# Reshaping a minibinder against a DUF3127 protein

The starting design was a helical minibinder of 72 residues that found no well-defined place to sit on its target, a DUF3127 domain-containing protein from Bacteroidota.

Target sequence: MDIAGKIIQILPEVGGQSAKGPWKKQEFIIETQEQFPKKVCLSNWNDKVVLTQAMIGSDVQASINLESREYNGRWYTEIRVWKMESMASGSSSSQQMPPPPTDIPPLSEETDLDDMPF

Starting binder: SELLELIEEFEGASEKEQQEMVDELMAAAFDEDDLPEIIKGHFITQLGRGYQNGDNAILREAVRDAKAILRS

Predicted starting complex, target first:
Amino acid sequence: MDIAGKIIQILPEVGGQSAKGPWKKQEFIIETQEQFPKKVCLSNWNDKVVLTQAMIGSDVQASINLESREYNGRWYTEIRVWKMESMASGSSSSQQMPPPPTDIPPLSEETDLDDMPF
Amino acid sequence: SELLELIEEFEGASEKEQQEMVDELMAAAFDEDDLPEIIKGHFITQLGRGYQNGDNAILREAVRDAKAILRS
Repeated sequence: MDIAGKIIQILPEVGGQSAKGPWKKQEFIIETQEQFPKKVCLSNWNDKVVLTQAMIGSDVQASINLESREYNGRWYTEIRVWKMESMASGSSSSQQMPPPPTDIPPLSEETDLDDMPF
Repeated sequence: SELLELIEEFEGASEKEQQEMVDELMAAAFDEDDLPEIIKGHFITQLGRGYQNGDNAILREAVRDAKAILRS
């Protein structure tokens, strides 16, 4: 699942050590570019994607995993990013349409397009 | 569990001690196999924010919720 917007804020990182090693989590806010813009808080775990202060103001497309769970009558929702591309650099290259090949590619194209595990 | 033991120590601690326990709680929560991953993430985030803001009410609420989930 994908969401697009402008990074407007990067929140303070939280992190620590565990028996399984160091860990960190950093949330950031994107604003959608709709008639009525909405703010969405995304989670970046263990530097899964690059987040820097210089990226504030950048338009991005983020691939996200949405999950909610209920406990004690309260719903907990997380929007976890696992891939992100800059639209400023991607406006010239975010169209991932390959150039026309000189030959027809071999079969198996059907399996090549399932790029959303989960 | 280790997390439950730390939670019980936290509940008897002073507010200053509660702030000092945040790193241990986060580490124990991250390693806790009995917490679902989304709940670990929420708990760890709330602990970090309670520490960053010096807000023990956030810490106590997060600990209370985690304890209830672990005992269910």

Every structure and outcome here reflects a computed view of the interface, with nothing measured in a lab. Each trial made substitutions in the working design, meaning the best binder so far, and these were carried forward only if the variant improved on it.

## Trial 1: F30D+E61K

Binder F30 in helix 2 became aspartate, and E61 in helix 4 became lysine. Without a settled starting pose, neither had assignable contacts. The binder bearing F30D+E61K was predicted to underperform the starting design and was set aside.

The variant also lacked a dependable pose, so contacts could not explain the decline.

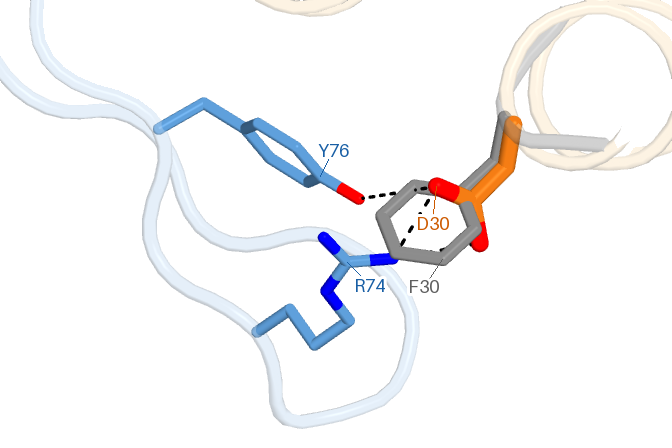
F30D near target R74 and Y76, with the old binder laid onto the new pose, the old side chain gray, the new one orange and target residues blue. Dashes in these pictures mark polar contacts in a single prediction; the discussion ignores those that don't recur across predictions.

## Trial 2: F30Y+E37Y

Tyrosines replaced binder F30 and, in helix 3, E37, both still without defined partners. Following F30Y+E37Y, the target was expected to be bound better than by the starting design, and the variant became the working design.

A clear pose emerged. Binder Y30 rested against target S18 and W23, while binder Y37 lay against target W45 and R80 and hydrogen-bonded to the arginine. Tyrosine offers a broad ring with a polar tip, which probably suited this mixture of tryptophans and polar groups. Neither substitution could be credited alone.

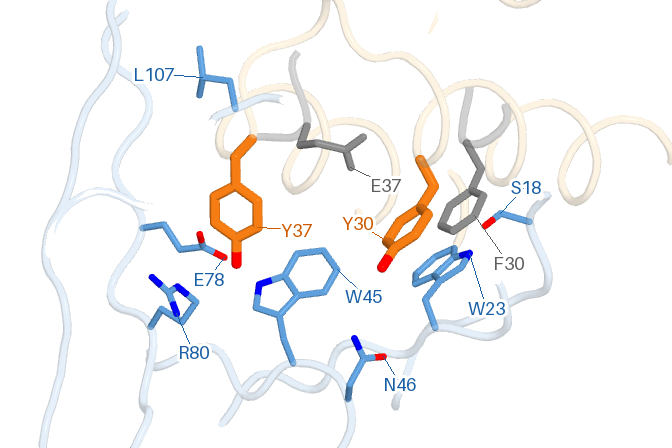
F30Y+E37Y among target S18, W23, W45, N46, E78 and R80.

## Trial 3: D31K+I44L

Binder D31 in helix 2 had touched the target's S18 and A19, hydrogen-bonding to S18 and the backbone of A19 and K20. Binder I44 in helix 3 had leaned on target W23. After D31K+I44L, the binder was predicted to bind far more loosely, and the pair was dropped.

The pose became uncertain. Lysine cannot accept hydrogen bonds as aspartate does and might have been repelled by target K20, although leucine's different branching could also have spoiled the fit.

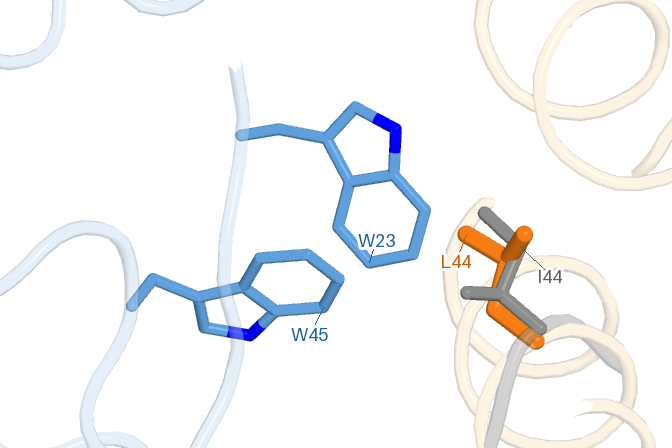
I44L beside target W23 and W45, with the variant laid onto the earlier design's pose.

## Trial 4: Y30F+R49D

Binder Y30, lying against target S18 and W23, became phenylalanine. Binder R49 in helix 3, salt-bridged to target E27, became aspartate. In the modelled complex, Y30F+R49D was a strongly affinity-reducing change and was discarded.

No reliable placement remained. Aspartate facing a glutamate may have caused repulsion, or the tyrosine hydroxyl may have mattered. The trial could not separate these possibilities.

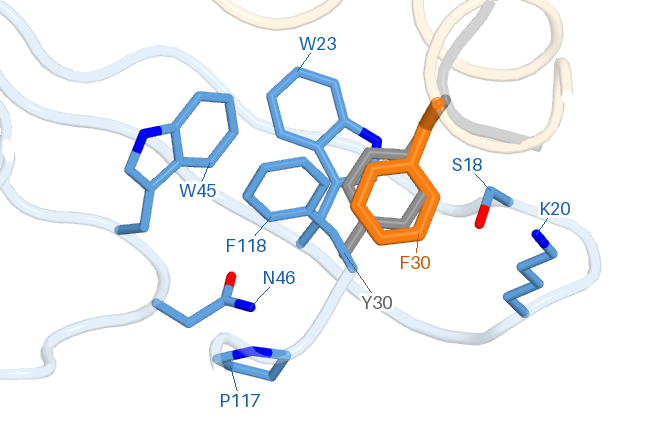
Y30F amid target S18, W23, W45, N46, P117 and F118.

## Trial 5: Y37S+D65M

Binder Y37 had engaged target W45 and R80, and binder D65 in helix 4 had formed a salt bridge with target R74. The binder bearing Y37S+D65M underperformed the working design in the prediction and was not kept.

Its position on the target was unresolved. Serine is probably too short to cover the surface that tyrosine reached, but the removal of the charge at position 65 may have contributed.

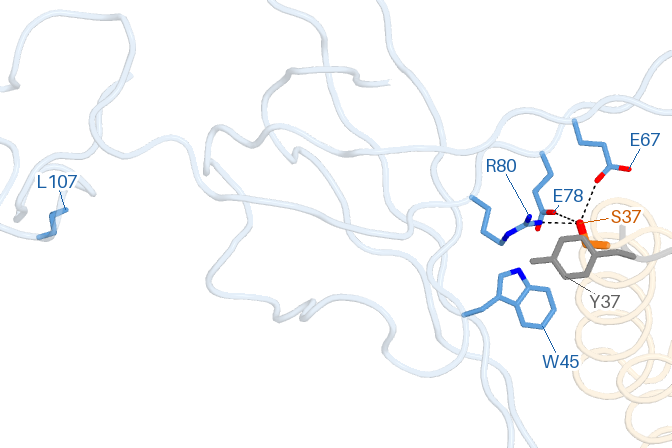
Y37S near target W45, E67, E78 and R80.

## Trial 6: I38V

Binder I38, early in helix 3, had sat on the target's strand residues E67, S68, R69 and Y76. Valine kept its branching with one carbon fewer. Following I38V, the target was predicted to be bound far better, and the substitution joined the working design.

V38 gave up target S68, kept the others and added T77 and E78. Elsewhere, binder Y30 gained a hydrogen bond to target N46, the backbone of binder D31 bonded to target K20, and binder I69 met target Y76. Binder Y30, R49 and Q52 lost their respective links to target S18, E27 and the E13 backbone. Such widespread changes suggested that the smaller side chain let the whole binder settle differently against the strands.

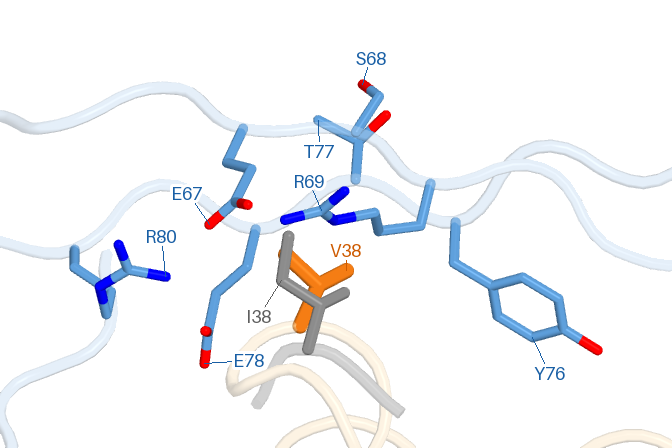
I38V against target E67, S68, R69, Y76, T77 and E78.

## Trial 7: T45S

Binder T45 in helix 3 had hydrogen-bonded to target K25. After T45S, the binder was expected to bind tighter, so serine was carried forward.

The bond to K25 persisted. Binder D31 gained contact with target A19 and a hydrogen bond to the K20 backbone, and binder P36 reached target Y71. Shedding a methyl group while keeping the hydroxyl may have allowed a small adjustment in how the helix lay.

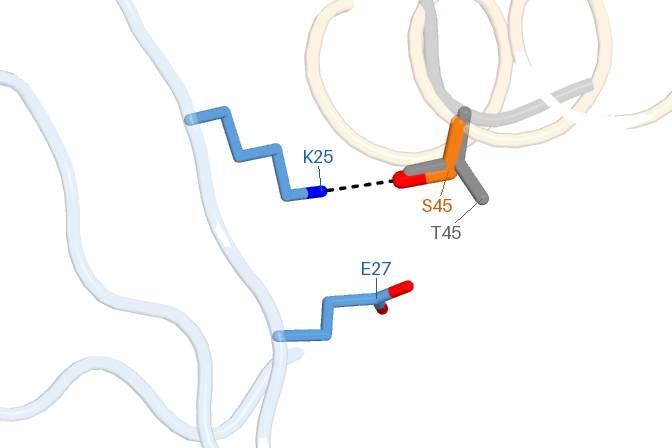
T45S next to target K25 and E27.

## Trial 8: H42R

Binder H42 in helix 3, resting on target Y76, became the longer, positively charged arginine. For the computed complex, H42R was a sharply affinity-reducing change, and histidine stayed.

R42 still lay against Y76. Binder V38, I39 and D65 gained contacts with target S68, R69 and Y71, respectively, but binder M26 left target V14, and binder P36 and I39 left target Y71. This rearrangement may have been costly, though the contacts did not explain so large a drop.

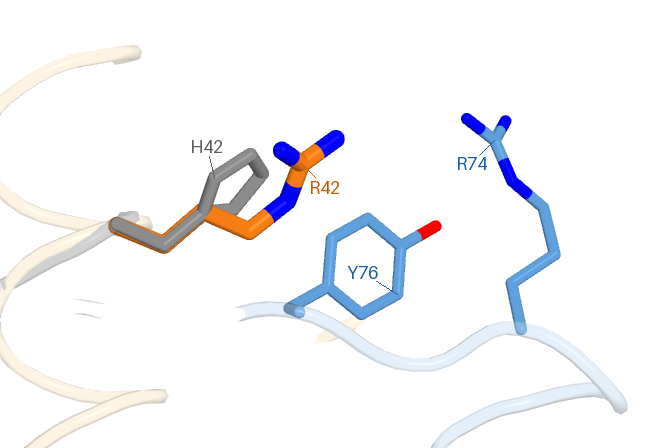
H42R alongside target R74 and Y76.

## Trial 9: I39H

Binder I39 in helix 3 had touched the target's tyrosines Y71 and Y76. The binder bearing I39H was predicted to fall short of the working design, which remained unchanged.

H39 kept target Y76 but exchanged Y71 for R69. Binder A68 gained contact with target Y71 as binder P36 lost it, and binder D31 gave up the contacts it had acquired with T45S. The more polar ring perhaps failed to repay the loss of isoleucine's hydrophobic contact in this setting.

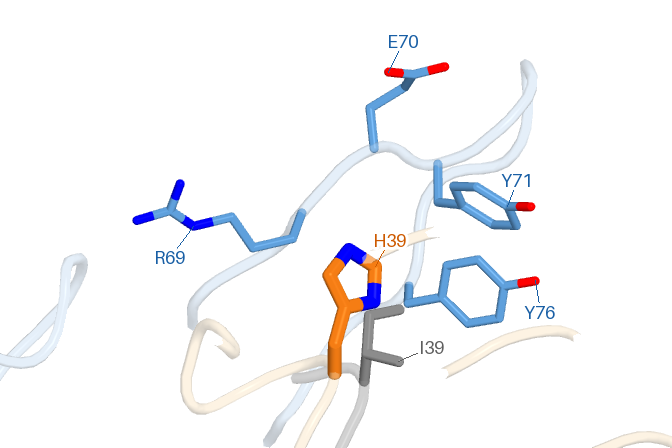
I39H near target R69, E70, Y71 and Y76.

## Trial 10: I39H+G41S

Histidine again replaced binder I39 beside target Y71 and Y76, and serine replaced binder G41 in helix 3, whose backbone had hydrogen-bonded to target K25. Following I39H+G41S, the target was expected to be bound better than by the working design. Both substitutions were adopted.

S41 retained the backbone bond, added hydrogen bonds to target K25 and E78, and nestled against E78. H39 touched target R69 and Y76 and now bonded to the E70 backbone. Among other shifts, binder Y37 reached target E78, while binder D65 lost its salt bridge to target R74.

Because I39H alone had fared worse, G41S made the difference in this background. Its hydroxyl probably anchored the helix between the lysine and glutamate, perhaps also positioning the histidine.

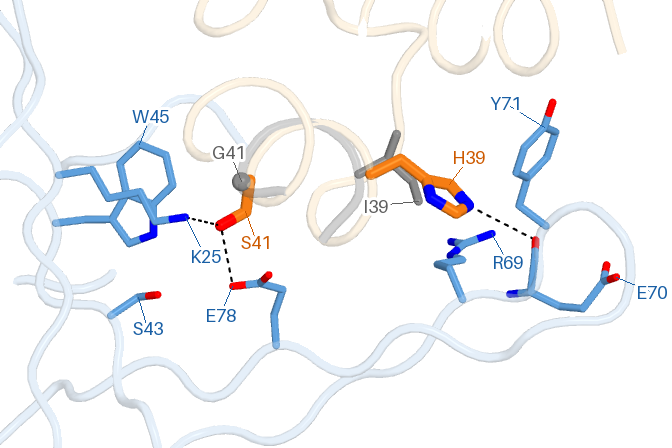
I39H+G41S with target K25, R69, E70, Y71 and E78.

## Trial 11: S41Y+I69L

Binder S41 had bridged target K25 and E78, and binder I69 in helix 4 had rested on target Y71. After S41Y+I69L, predicted binding was much looser, and neither was retained.

The binder could no longer be placed with confidence. Tyrosine carries its hydroxyl much farther out and probably could not fit where serine had, although I69L might have shared the blame.

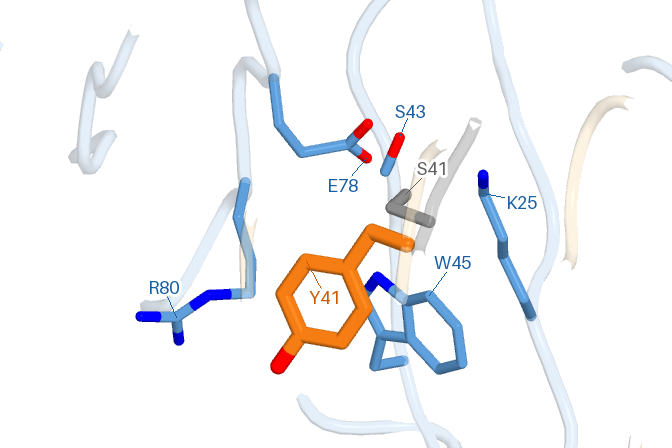
S41Y among target K25, S43, W45, E78 and R80.

## Trial 12: D31S+S45L

Binder D31 had hydrogen-bonded along the target loop from S18 to K20, and binder S45 had bonded to target K25. In the modelled complex, D31S+S45L greatly reduced affinity, so the working design stood.

No definite pose was found. Leucine has no hydroxyl to offer K25, and serine lacks aspartate's charge and reach. Either change, or both, could have loosened a polar attachment.

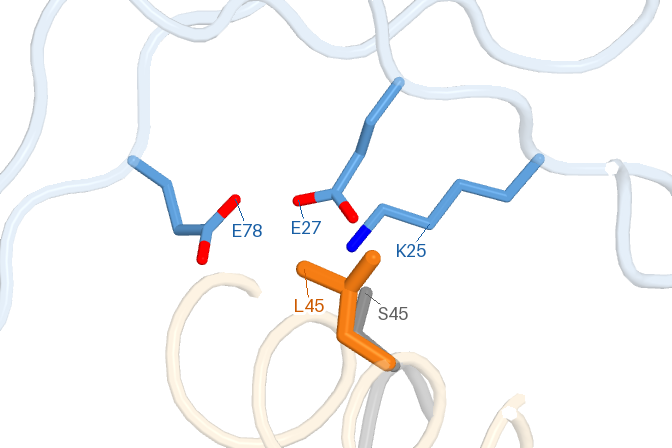
S45L near target K25, E27 and E78, with the variant laid onto the earlier design's pose.

## Trial 13: H42R+S72Q

Binder H42 still lay on target Y76, while S72, at the binder's C-terminus, had no lasting contact with the target. The binder bearing H42R+S72Q was predicted to outperform the working design and replaced it.

R42 kept the contact with Y76, and Q72 only grazed target Y71, so the contacts offered little explanation. H42R had fared far worse before H39 and S41 were present. Those neighbors may have changed how arginine was accommodated, or S72Q may have helped, but no variant distinguished the two explanations.

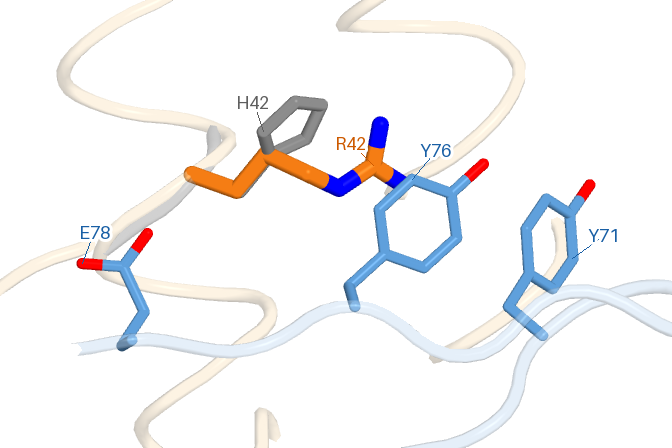
H42R beside target Y71, Y76 and E78.

## Trial 14: S41A

Alanine replaced binder S41, whose hydroxyl had bonded to target K25 and E78. Following S41A, the target was predicted to be bound far worse than by the working design, and serine was kept.

The pose lost its definition. Since only the hydroxyl had been removed, this was the clearest sign that its hydrogen bonds mattered and that a small side chain alone was insufficient.

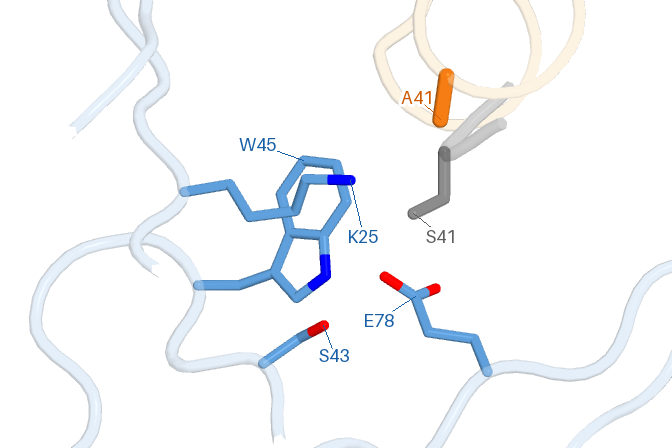
S41A facing target K25, S43, W45 and E78.

## Trial 15: K40N

Binder K40 in helix 3 had lain against F118, the last residue of the target chain. After K40N, the binder was expected to bind far more loosely, and the substitution was rejected.

N40 made no sustained contact with the target. Binder H39 also lost its bond to the target's E70 backbone, although binder D31 gained contact with target S18 and A19. Lysine's long hydrocarbon stem can cover an aromatic ring, and asparagine was probably too short and polar to do so.

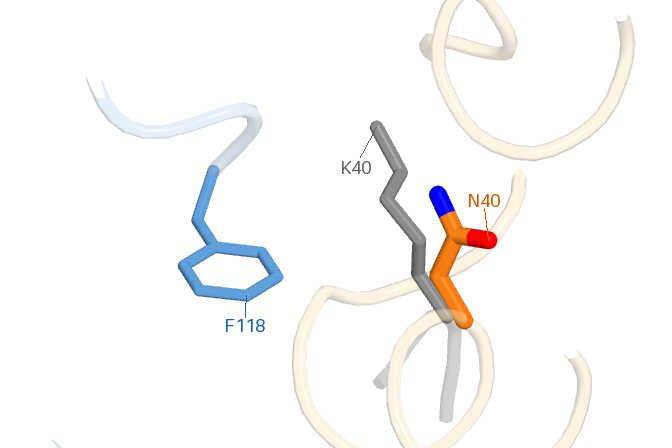
K40N beside target F118.

## Trial 16: D33E+P36L

In the binder loop between helices 2 and 3, D33 had formed a salt bridge with target K20, and P36 had touched target R69. For the computed complex, D33E+P36L was a strongly affinity-reducing change and was left out.

The variant had no trustworthy pose. Glutamate's extra length may have misplaced the charge, or losing proline's rigidity may have unsettled the entry to helix 3.

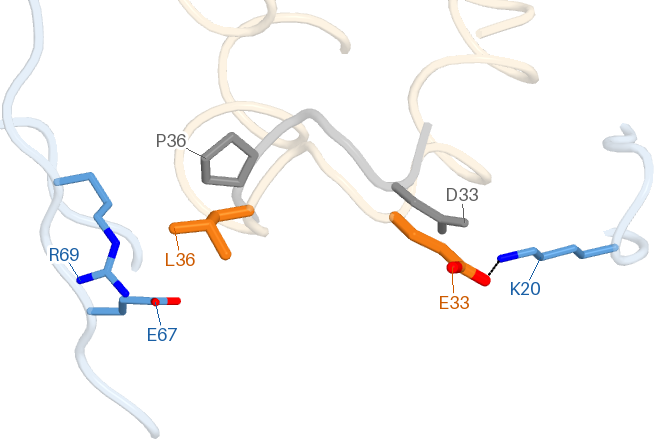
D33E+P36L near target K20, E67 and R69.

## The resulting design

The best design came from trial 13 and carried F30Y+E37Y+I38V+I39H+G41S+H42R+T45S+S72Q. It was predicted to bind far better than the starting design, through a confidently modelled interface.

Final binder: SELLELIEEFEGASEKEQQEMVDELMAAAYDEDDLPYVHKSRFISQLGRGYQNGDNAILREAVRDAKAILRQ

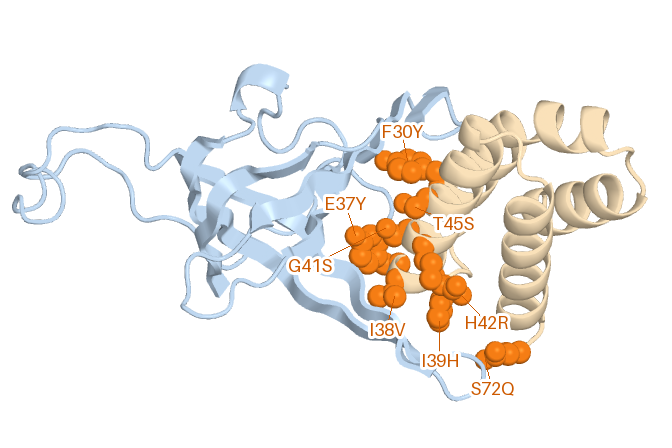
The whole final complex, with the target pale blue, the binder pale orange and side chains that differ from the start shown as orange spheres.

## What this target wants from a binder

The predictions favored an interface carried by binder helix 3 lying across the target's strands. They preferred tyrosines at binder positions 30 and 37, introduced as a pair, against target W23, W45 and R80, with binder I44 also touching both tryptophans. Nearby they favored compact side chains: valine at 38, serine at 41 to bridge target K25 and E78, and serine at 45 to bond with K25. Binder position 40 appeared to need a long side chain such as lysine to reach target F118.

At the edges, the favored binder kept D31 and D33 against the target loop bearing K20, P36 against target R69, and helix 4 against target Y71. Binder H39 and R42 were favored only in combination with other substitutions.

The predictions argued most directly against removing the hydroxyl at binder position 41 or shortening K40 to asparagine. Less certainly, because the evidence came from paired substitutions, they disfavored bulky residues at 41 and 45, charge reversals at 31 and 49, loss of either tyrosine, and changes to the loop leading into helix 3.